A nanobody against a Pseudonocardiaceae monooxygenase family protein

A glutamine on one of the target's strands sat among leucines and phenylalanines, offering a hydrogen-bonding group in an otherwise greasy patch. The target was an antibiotic biosynthesis monooxygenase family protein from Pseudonocardiaceae, possibly a single domain of it, and the binder was a nanobody of 124 residues. All structures and binding outcomes here were computed, and none was checked by experiment.

Target sequence: MIVLVNKMTVLGSAETYERLYERAGRYMEEQPGLIRYQLARSQKQPDVYFNVAEWETAEAFEQAARGERFAELLADLTGLVESDQDVYQVVFEGAPTSGE

Starting nanobody: QVQLQQSGGGLVQAGGSLRLSCAASGRTSNIRAMGWFRQAPGKEREFVGGIGLLVGTTTYADSVRGRFTISRDDAKATVYLQMNSLKPEDTAVYYCATSVLYVVYEDESDYDIWGQGTQVTVSS

Predicted structure:
């Protein structure tokens, strides 16, 4: 399992960015190997977002990213954001212990 | 506002080695892949190899696989092409290029910003 983290700073309309990113997310939801993802917006810096996406493998992400539809979505996003992204290995995770 | 500065190259005898560098400057945050292309006199530009900058996966043309190696230095925003076991057929102008796509494609139309080119000449 890998974690992709992408800090994005929106250079223009945040509303336009969110609509385009949601379309990219809907595409990725159909791809083998996606575990889950979130797009979060900074409360202190409303032009800053973090995307956190969990994939089974780096190869699964690369296969999903080969799709022509995803390349088109990236072309629409180009110029709307500055990105700072990296791939992380999970070191530790936890969940609440439900008392049921 | 991305600029690519290439360095390295020159004249070398067959069997020799060279290392090319491609340094990116400016707003590099959306660069997601880098490719190497070459153009011999009178021929079309052809793909040599490339690297995906998020995962680090490399891809090579069949003609150079096993002889050329792509590496990177993220701190310097620089990608390298190590060329070993050079042949006269490797004589060309070598170009680096950047892409906003996550994976390496062999088609030059998928690349946006191009370096100035560097001459590699391999004598017999």
């Amino acid at each position: 399992m890998i974690v992709l983290v992408n800090k994005m700073t929106v250079l223009g309309s945040a509303e336009t960015y969110e609509r385009l990113y949601e379309r990219a997310g809907r595409y990725m939801e159909e791809q083998p190997g996606l575990i889950r993802y979130q797009l979060a917006r900074s409360q202190k810096q409303p032009d800053v977002y973090f995307n956190v996406a969990e994939w089974e493998t780096a190869e699964a992400f690369e296969q999903a990213a080969r799709g022509e539809r995803f390349a088109e979505l990236l072309a629409d996003l180009t110029g709307l954001v500055e990105s700072d992204q990296d791939v992380y290995q999970v070191v530790f995770e936890g969940a609440p212990t439900s008392g049921e | 506002q991305v600029q690519l500065q290439q360095s390295g190259g020159g004249l070398v005898q067959a069997g020799g080695s060279l290392r090319l560098s491609c340094a990116a400057s400016g707003r590099t945050s959306n660069i997601r892949a880098m490719g190497w292309f070459r153009q011999a006199p009178g021929k079309e530009r052809e793909f040599v190899g490339g690297i995906g900058l998020l995962v680090g996966t490399t891809t090579y043309a069949d003609s150079v696989r096993g002889r050329f190696t792509i590496s990177r230095d993220d701190a310097k925003a620089t990608v390298y092409l190590q060329m070993n076991s050079l042949k006269p057929e490797d004589t060309a102008v070598y170009y680096c290029a950047t892409s906003v796509l996550y994976v390496v494609y062999e088609d030059e139309s998928d690349y946006d910003i191009w370096g100035q080119g560097t001459q590699v000449t391999v004598s017999s």

Residues are numbered sequentially along each chain, with no antibody numbering scheme. The glutamine was the target's Q85, and in the starting model the nanobody's Y102, in CDR3, hydrogen-bonded to it. The rest of CDR3 lay along the helical part of the site, CDR2 spanned helix and strands, and CDR1 met the target around V81 to S83. Each design was made from the best one so far, called the parent, and compared with it.

The first design, V100N in CDR3, was predicted to weaken binding. The valine had rested against the target's T78, and with asparagine there the nanobody could not be placed with confidence. A polar amide may be a poor substitute for a small hydrophobic contact, though there was no reliable model to confirm it. The starting nanobody remained the parent.

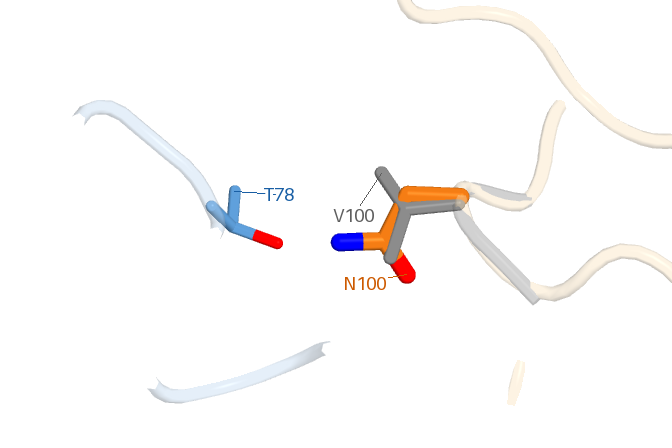
V100N overlaid on the parent's pose near target T78, with the old side chain in gray, the new one in orange and target residues in blue. In every panel, a dashed line is a polar contact in that particular model; the text counts only contacts that most of the models share.

L54D, V100T and Y102K together gave a design predicted to bind more weakly. In the parent, L54 of CDR2 lay against the target's L4, F61 and Q85 to V87, while Y102 touched F61, F70 and L74 as well as Q85. The replacements put charges at both largely nonpolar contacts and a hydroxyl beside the target's T78. Burying charge is costly, but no dependable complex emerged and the blame could not be divided. None was kept.

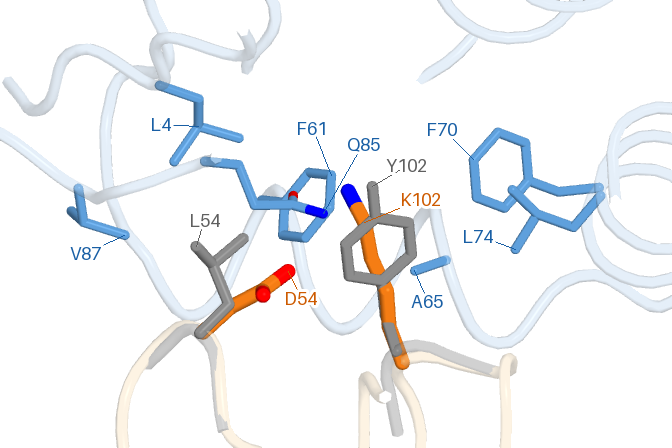
Y102K and L54D overlaid on the parent's pose, among target residues including L4, F61, F70, L74 and Q85.

Combining R32Y, L54V and Y102E was predicted to weaken binding greatly. R32, in CDR1, had only grazed the target's L74, S83 and Q85. Valine shortened the reach of position 54, and glutamate put a carboxylate where an aromatic ring had met the target's phenylalanines. Either could have hurt, as could the new tyrosine, but the binding mode was too uncertain to say. The parent stayed.

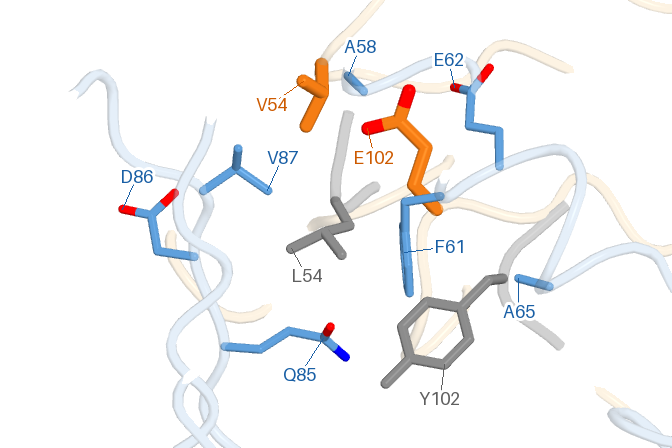
Y102E and L54V, with target residues including F61, E62, Q85 and V87.

G52A, in CDR2, was predicted to strengthen binding. The glycine had made no consistent contact, and the alanine merely brushed the target's E62, which hardly explained the gain. Alanine allows fewer backbone conformations than glycine, so it may have steadied the loop carrying L54 and V55. This design became the parent.

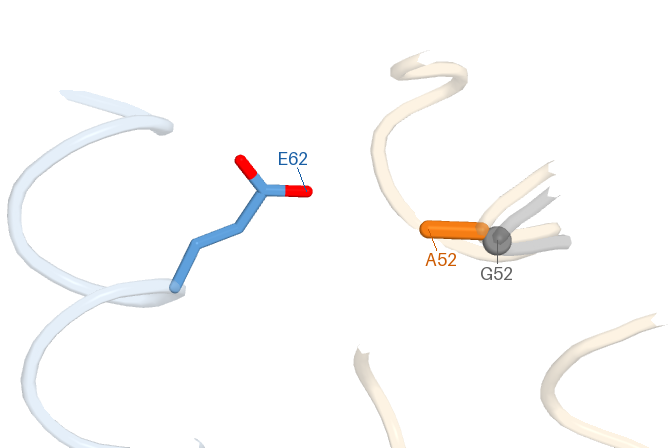
G52A beside target E62.

With V103G in CDR3, the nanobody was predicted to bind more weakly. The valine had lain against the target's helix at E62 and R66, which glycine scarcely reached. Elsewhere, the nanobody's N30 lost its hydrogen bond to the backbone of target V81, and T57 lost both its bond to and its packing against target E62. New contacts from V55 to target E59 and from Y102 to target A65 evidently did not compensate. The valine probably helped seat the whole binder, and it was retained.

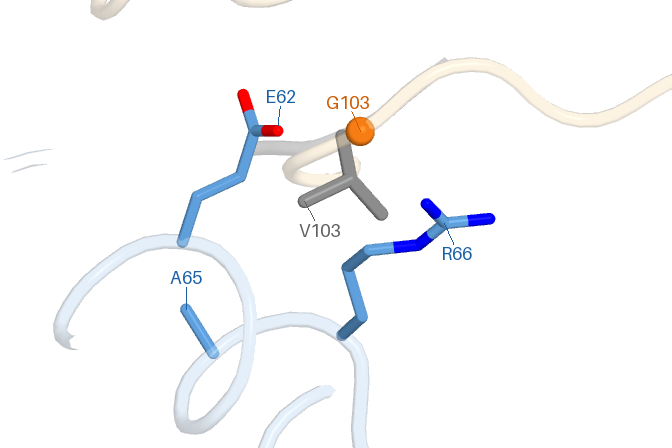
V103G with target E62, A65 and R66.

The design carrying N30V, L54F and Y102F was predicted to bind far more weakly. Valine lacked the amide with which N30 could bond to the backbone of target V81, phenylalanine at 102 lacked the hydroxyl available to target Q85, and position 54 became bulkier. Lost hydrogen bonds and crowding were both plausible causes, but the three replacements came together and yielded no trustworthy model. All were dropped.

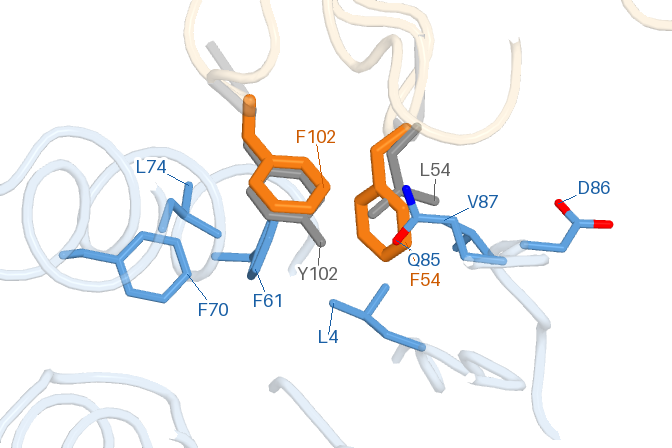
Y102F and L54F overlaid on the parent's pose, with target residues including L4, F61, F70, L74 and Q85.

V104I left predicted binding essentially unchanged. Both valine and isoleucine at this CDR3 position made only glancing contact with the target's R66, so the extra carbon apparently had nothing to fill. The parent kept its valine.

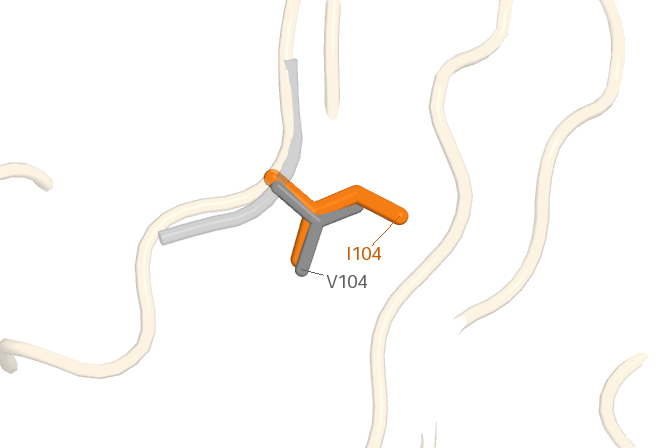
V104I, with no target residue near enough to be drawn.

A large weakening of binding was predicted for N30D, T57D and L101N in combination. In the parent, N30 bonded to the backbone of target V81, T57 in CDR2 bonded to target E62, and L101 in CDR3 covered target A71. Aspartate cannot normally donate a hydrogen bond, and at 57 it would face another negative charge, while asparagine would make the contact at 101 polar. These remained chemical suspicions, since the complex could not be modelled reliably. The parent was unchanged.

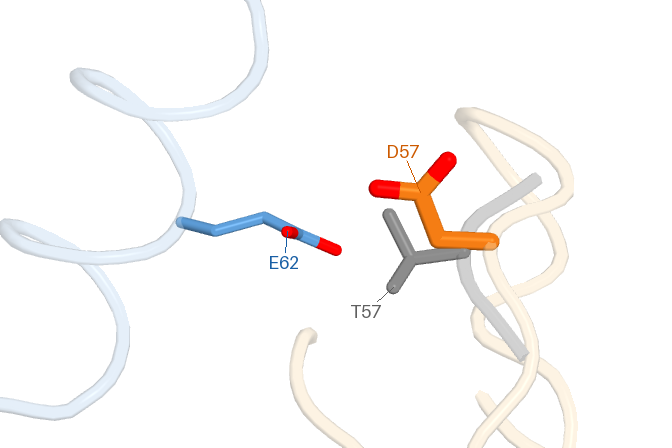
T57D overlaid on the parent's pose beside target E62.

Y105D, in CDR3, was predicted to bind about as tightly as the parent. The tyrosine had hydrogen-bonded to the backbone of the target's R66, whereas the aspartate made no lasting contact. That bond therefore seemed to be worth little, a reminder that a visible contact need not be an important one. The replacement was not carried forward.

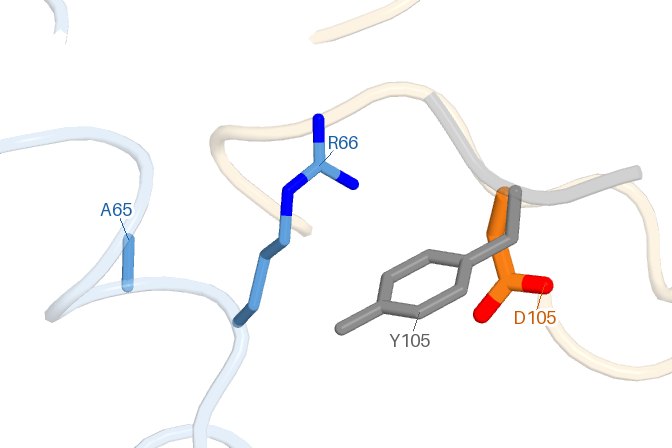
Y105D near target A65 and R66.

V103F was predicted to weaken binding severely. The valine's contacts with the target's E62 and R66 gave way to a model with no well-defined placement. Taken with the glycine result, this suggested a tight space against the helix, which glycine left unfilled and a phenyl ring overcrowded. Valine stayed.

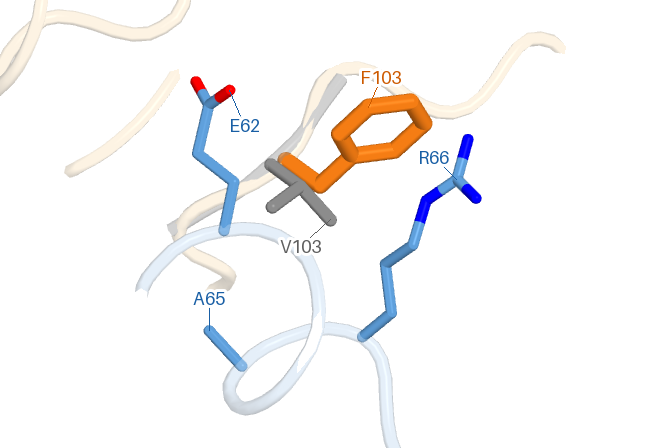
V103F with target E62, A65 and R66.

R27F, T57N and Y102M, made together, produced a design predicted to bind much more weakly. R27, in CDR1, had lightly touched the target's L11 and E82, and phenylalanine removed its positive charge. Asparagine changed the shape of the group offered to target E62, and methionine kept position 102 hydrophobic but gave up both ring and hydroxyl. With no credible complex to inspect, no single cause could be picked out, and the design was set aside.

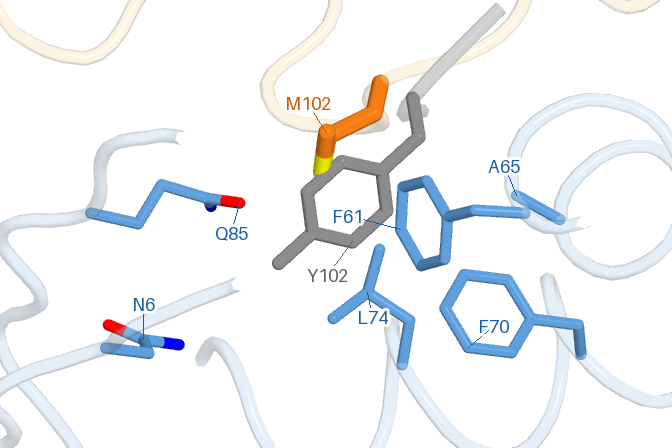
Y102M with target N6, F61, A65, F70, L74 and Q85.

R27E alone was predicted to weaken binding sharply, and the position of the nanobody again became uncertain. Although the arginine only skimmed the target's L11 and E82 in this parent, it had formed a salt bridge with E82 in the starting model. Glutamate would turn that attraction into repulsion, which may explain how so light a contact could be so sensitive. Arginine was kept.

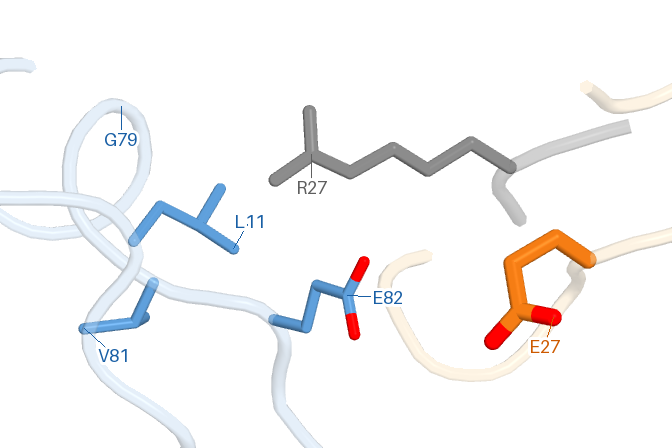
R27E with target L11, G79, V81 and E82.

T57S made no real difference to predicted binding. Serine preserved the hydrogen bond to the target's E62 and gave up only the threonine's packing against that residue. The methyl group thus appeared dispensable with the hydroxyl in place. The parent remained as it was.

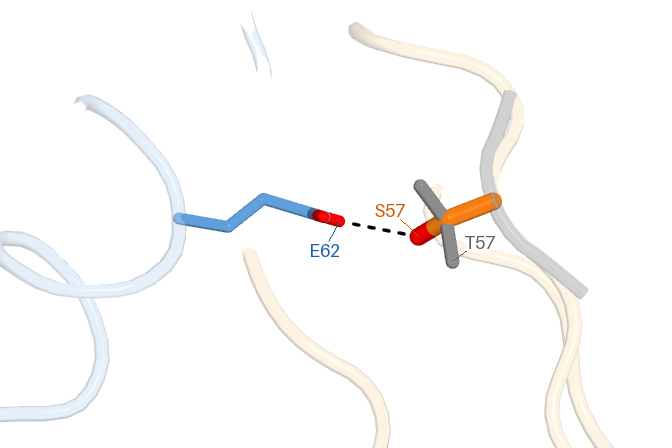
T57S beside target E62.

The design with V55M, in CDR2, was predicted to bind more tightly. Valine had reached only A58 and E62 on the target's helix. Methionine kept those contacts and extended to F61 and to the strand residues I2, L4 and V87. Its long, flexible side chain seemed to fill a hydrophobic recess between helix and sheet that valine was too short to enter. The nanobody's T57 stopped packing against target E62, which fitted the indifference to serine. This became the new parent.

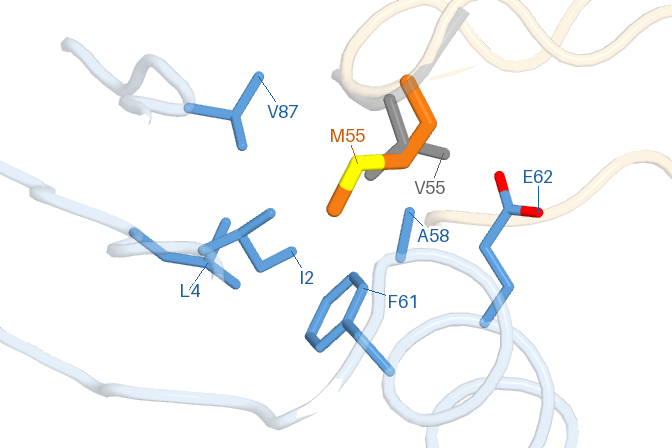
V55M with target I2, L4, A58, F61, E62 and V87.

R32Q, M55L and Y105P were together predicted to weaken binding. Leucine still met the target's A58, F61, E62 and V87 but fell short of I2 and L4. Proline lost the bond to the backbone of target R66, and the nanobody's N30 lost the packing and backbone hydrogen bond it had with target T78 in this parent. On the other side, Q32 gained a hydrogen bond to target Q85, and T57 packed against E62 again. Shallower filling of the recess was a reasonable explanation, but proline could also have distorted CDR3. The parent, with M55, stayed.

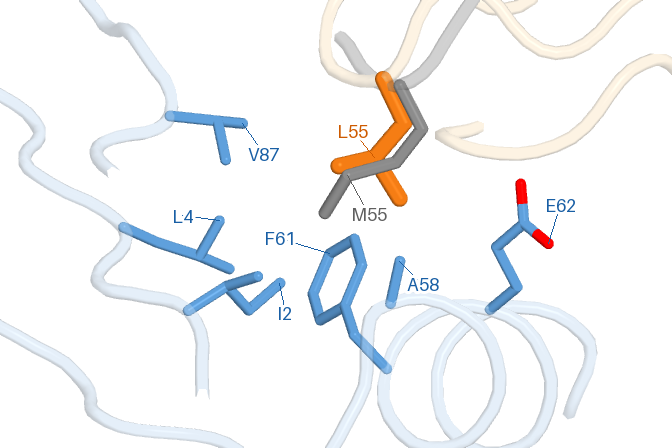
M55L with target I2, L4, A58, F61, E62 and V87.

Tighter binding was predicted for the combination of A33T, V100I and Y105R. Isoleucine held the contact with the target's T78 and also reached L74. Arginine bonded to the backbone of target R66, as tyrosine had, and position 33 in CDR1 made no persistent contact before or after. The nanobody's N30 lost its contacts with target T78 and its bond to the backbone of S83. The added hydrophobic contact at 100 was the most visible gain, but none of these replacements was tested alone, so the credit belonged to the set. All three passed into the new parent.

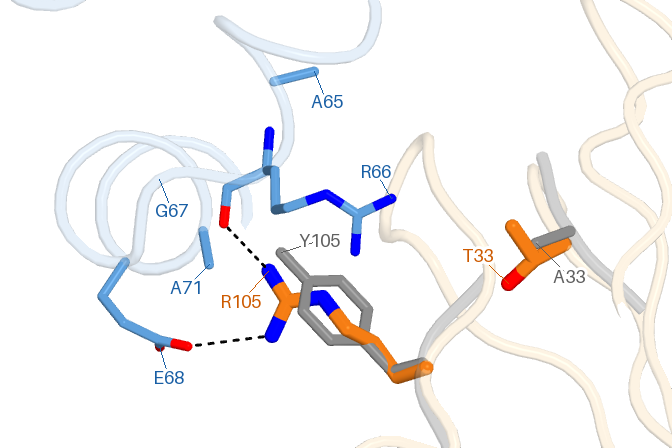
Y105R and A33T, with target A65, R66, G67, E68 and A71.

Y102S was predicted to bind far more weakly than this parent. Serine touched only the target's F61, losing F70, L74 and the hydrogen bond to Q85, and the nanobody's I100 also came away from L74. New hydrogen bonds from N30 and R32 to target S83 did not make up the loss. Serine has a hydroxyl too, so the tyrosine's value presumably lay in a ring that both filled the patch and carried its hydroxyl out to Q85. Tyrosine was retained.

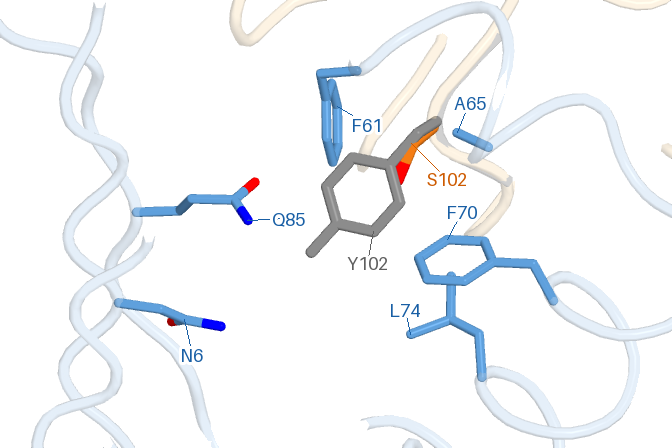
Y102S with target N6, F61, A65, F70, L74 and Q85.

For L54N, the prediction was a large loss of binding strength. Leucine had packed against the target's L4, F61, Q85 and D86. Asparagine, though similar in size, traded all that for a hydrogen bond to Q85, while the nanobody's N30 regained its bond to the backbone of target S83. The extra polar bonds apparently could not replace the buried hydrophobic surface, and leucine stayed.

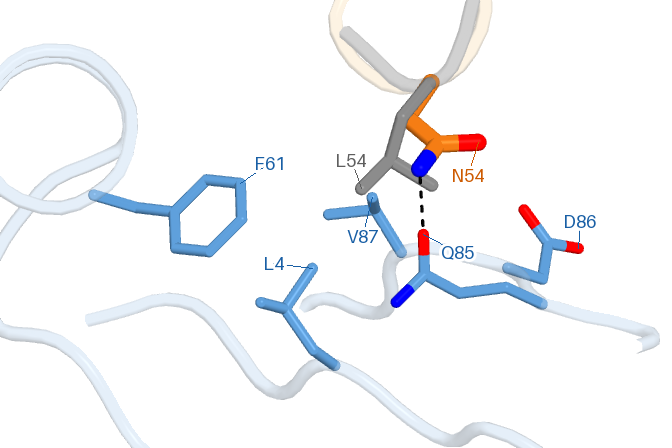
L54N with target L4, F61, Q85, D86 and V87.

The best design overall carried A33T, G52A, V55M, V100I and Y105R. It was predicted to bind far more tightly than the starting nanobody, and its interface was modelled with confidence.

Final nanobody: QVQLQQSGGGLVQAGGSLRLSCAASGRTSNIRTMGWFRQAPGKEREFVGGIALLMGTTTYADSVRGRFTISRDDAKATVYLQMNSLKPEDTAVYYCATSILYVVREDESDYDIWGQGTQVTVSS

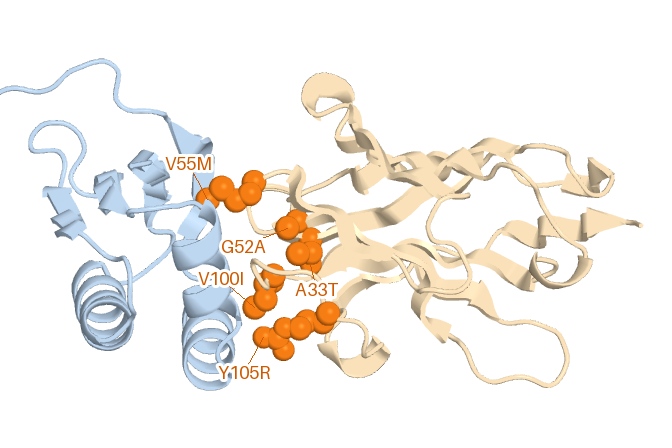
The whole final complex, with the target in pale blue, the nanobody in pale orange and side chains that differ from the start as orange spheres.

The predictions favored a binder that filled the hydrophobic surface around the target's F61 with closely fitting side chains. That meant tyrosine at binder position 102, against target F61, F70 and L74 and bonded to Q85, leucine at 54 against target L4 and F61, and methionine at 55 reaching toward target I2 and V87. Position 103 suited a compact valine against the helix, 100 suited a branched hydrophobic residue beside target T78, and alanine was preferred to glycine at 52. Around this core, the favored design had arginine at 27 facing target E82 and a hydroxyl at 57 for target E62, while 104 and 105 tolerated some change. Its N30 and L101 were never replaced on their own, so their importance was unresolved. The predictions argued against an acidic residue at 27, glycine or a bulky ring at 103, and small polar residues at 54, 100 or 102, even where the exchange brought a new hydrogen bond.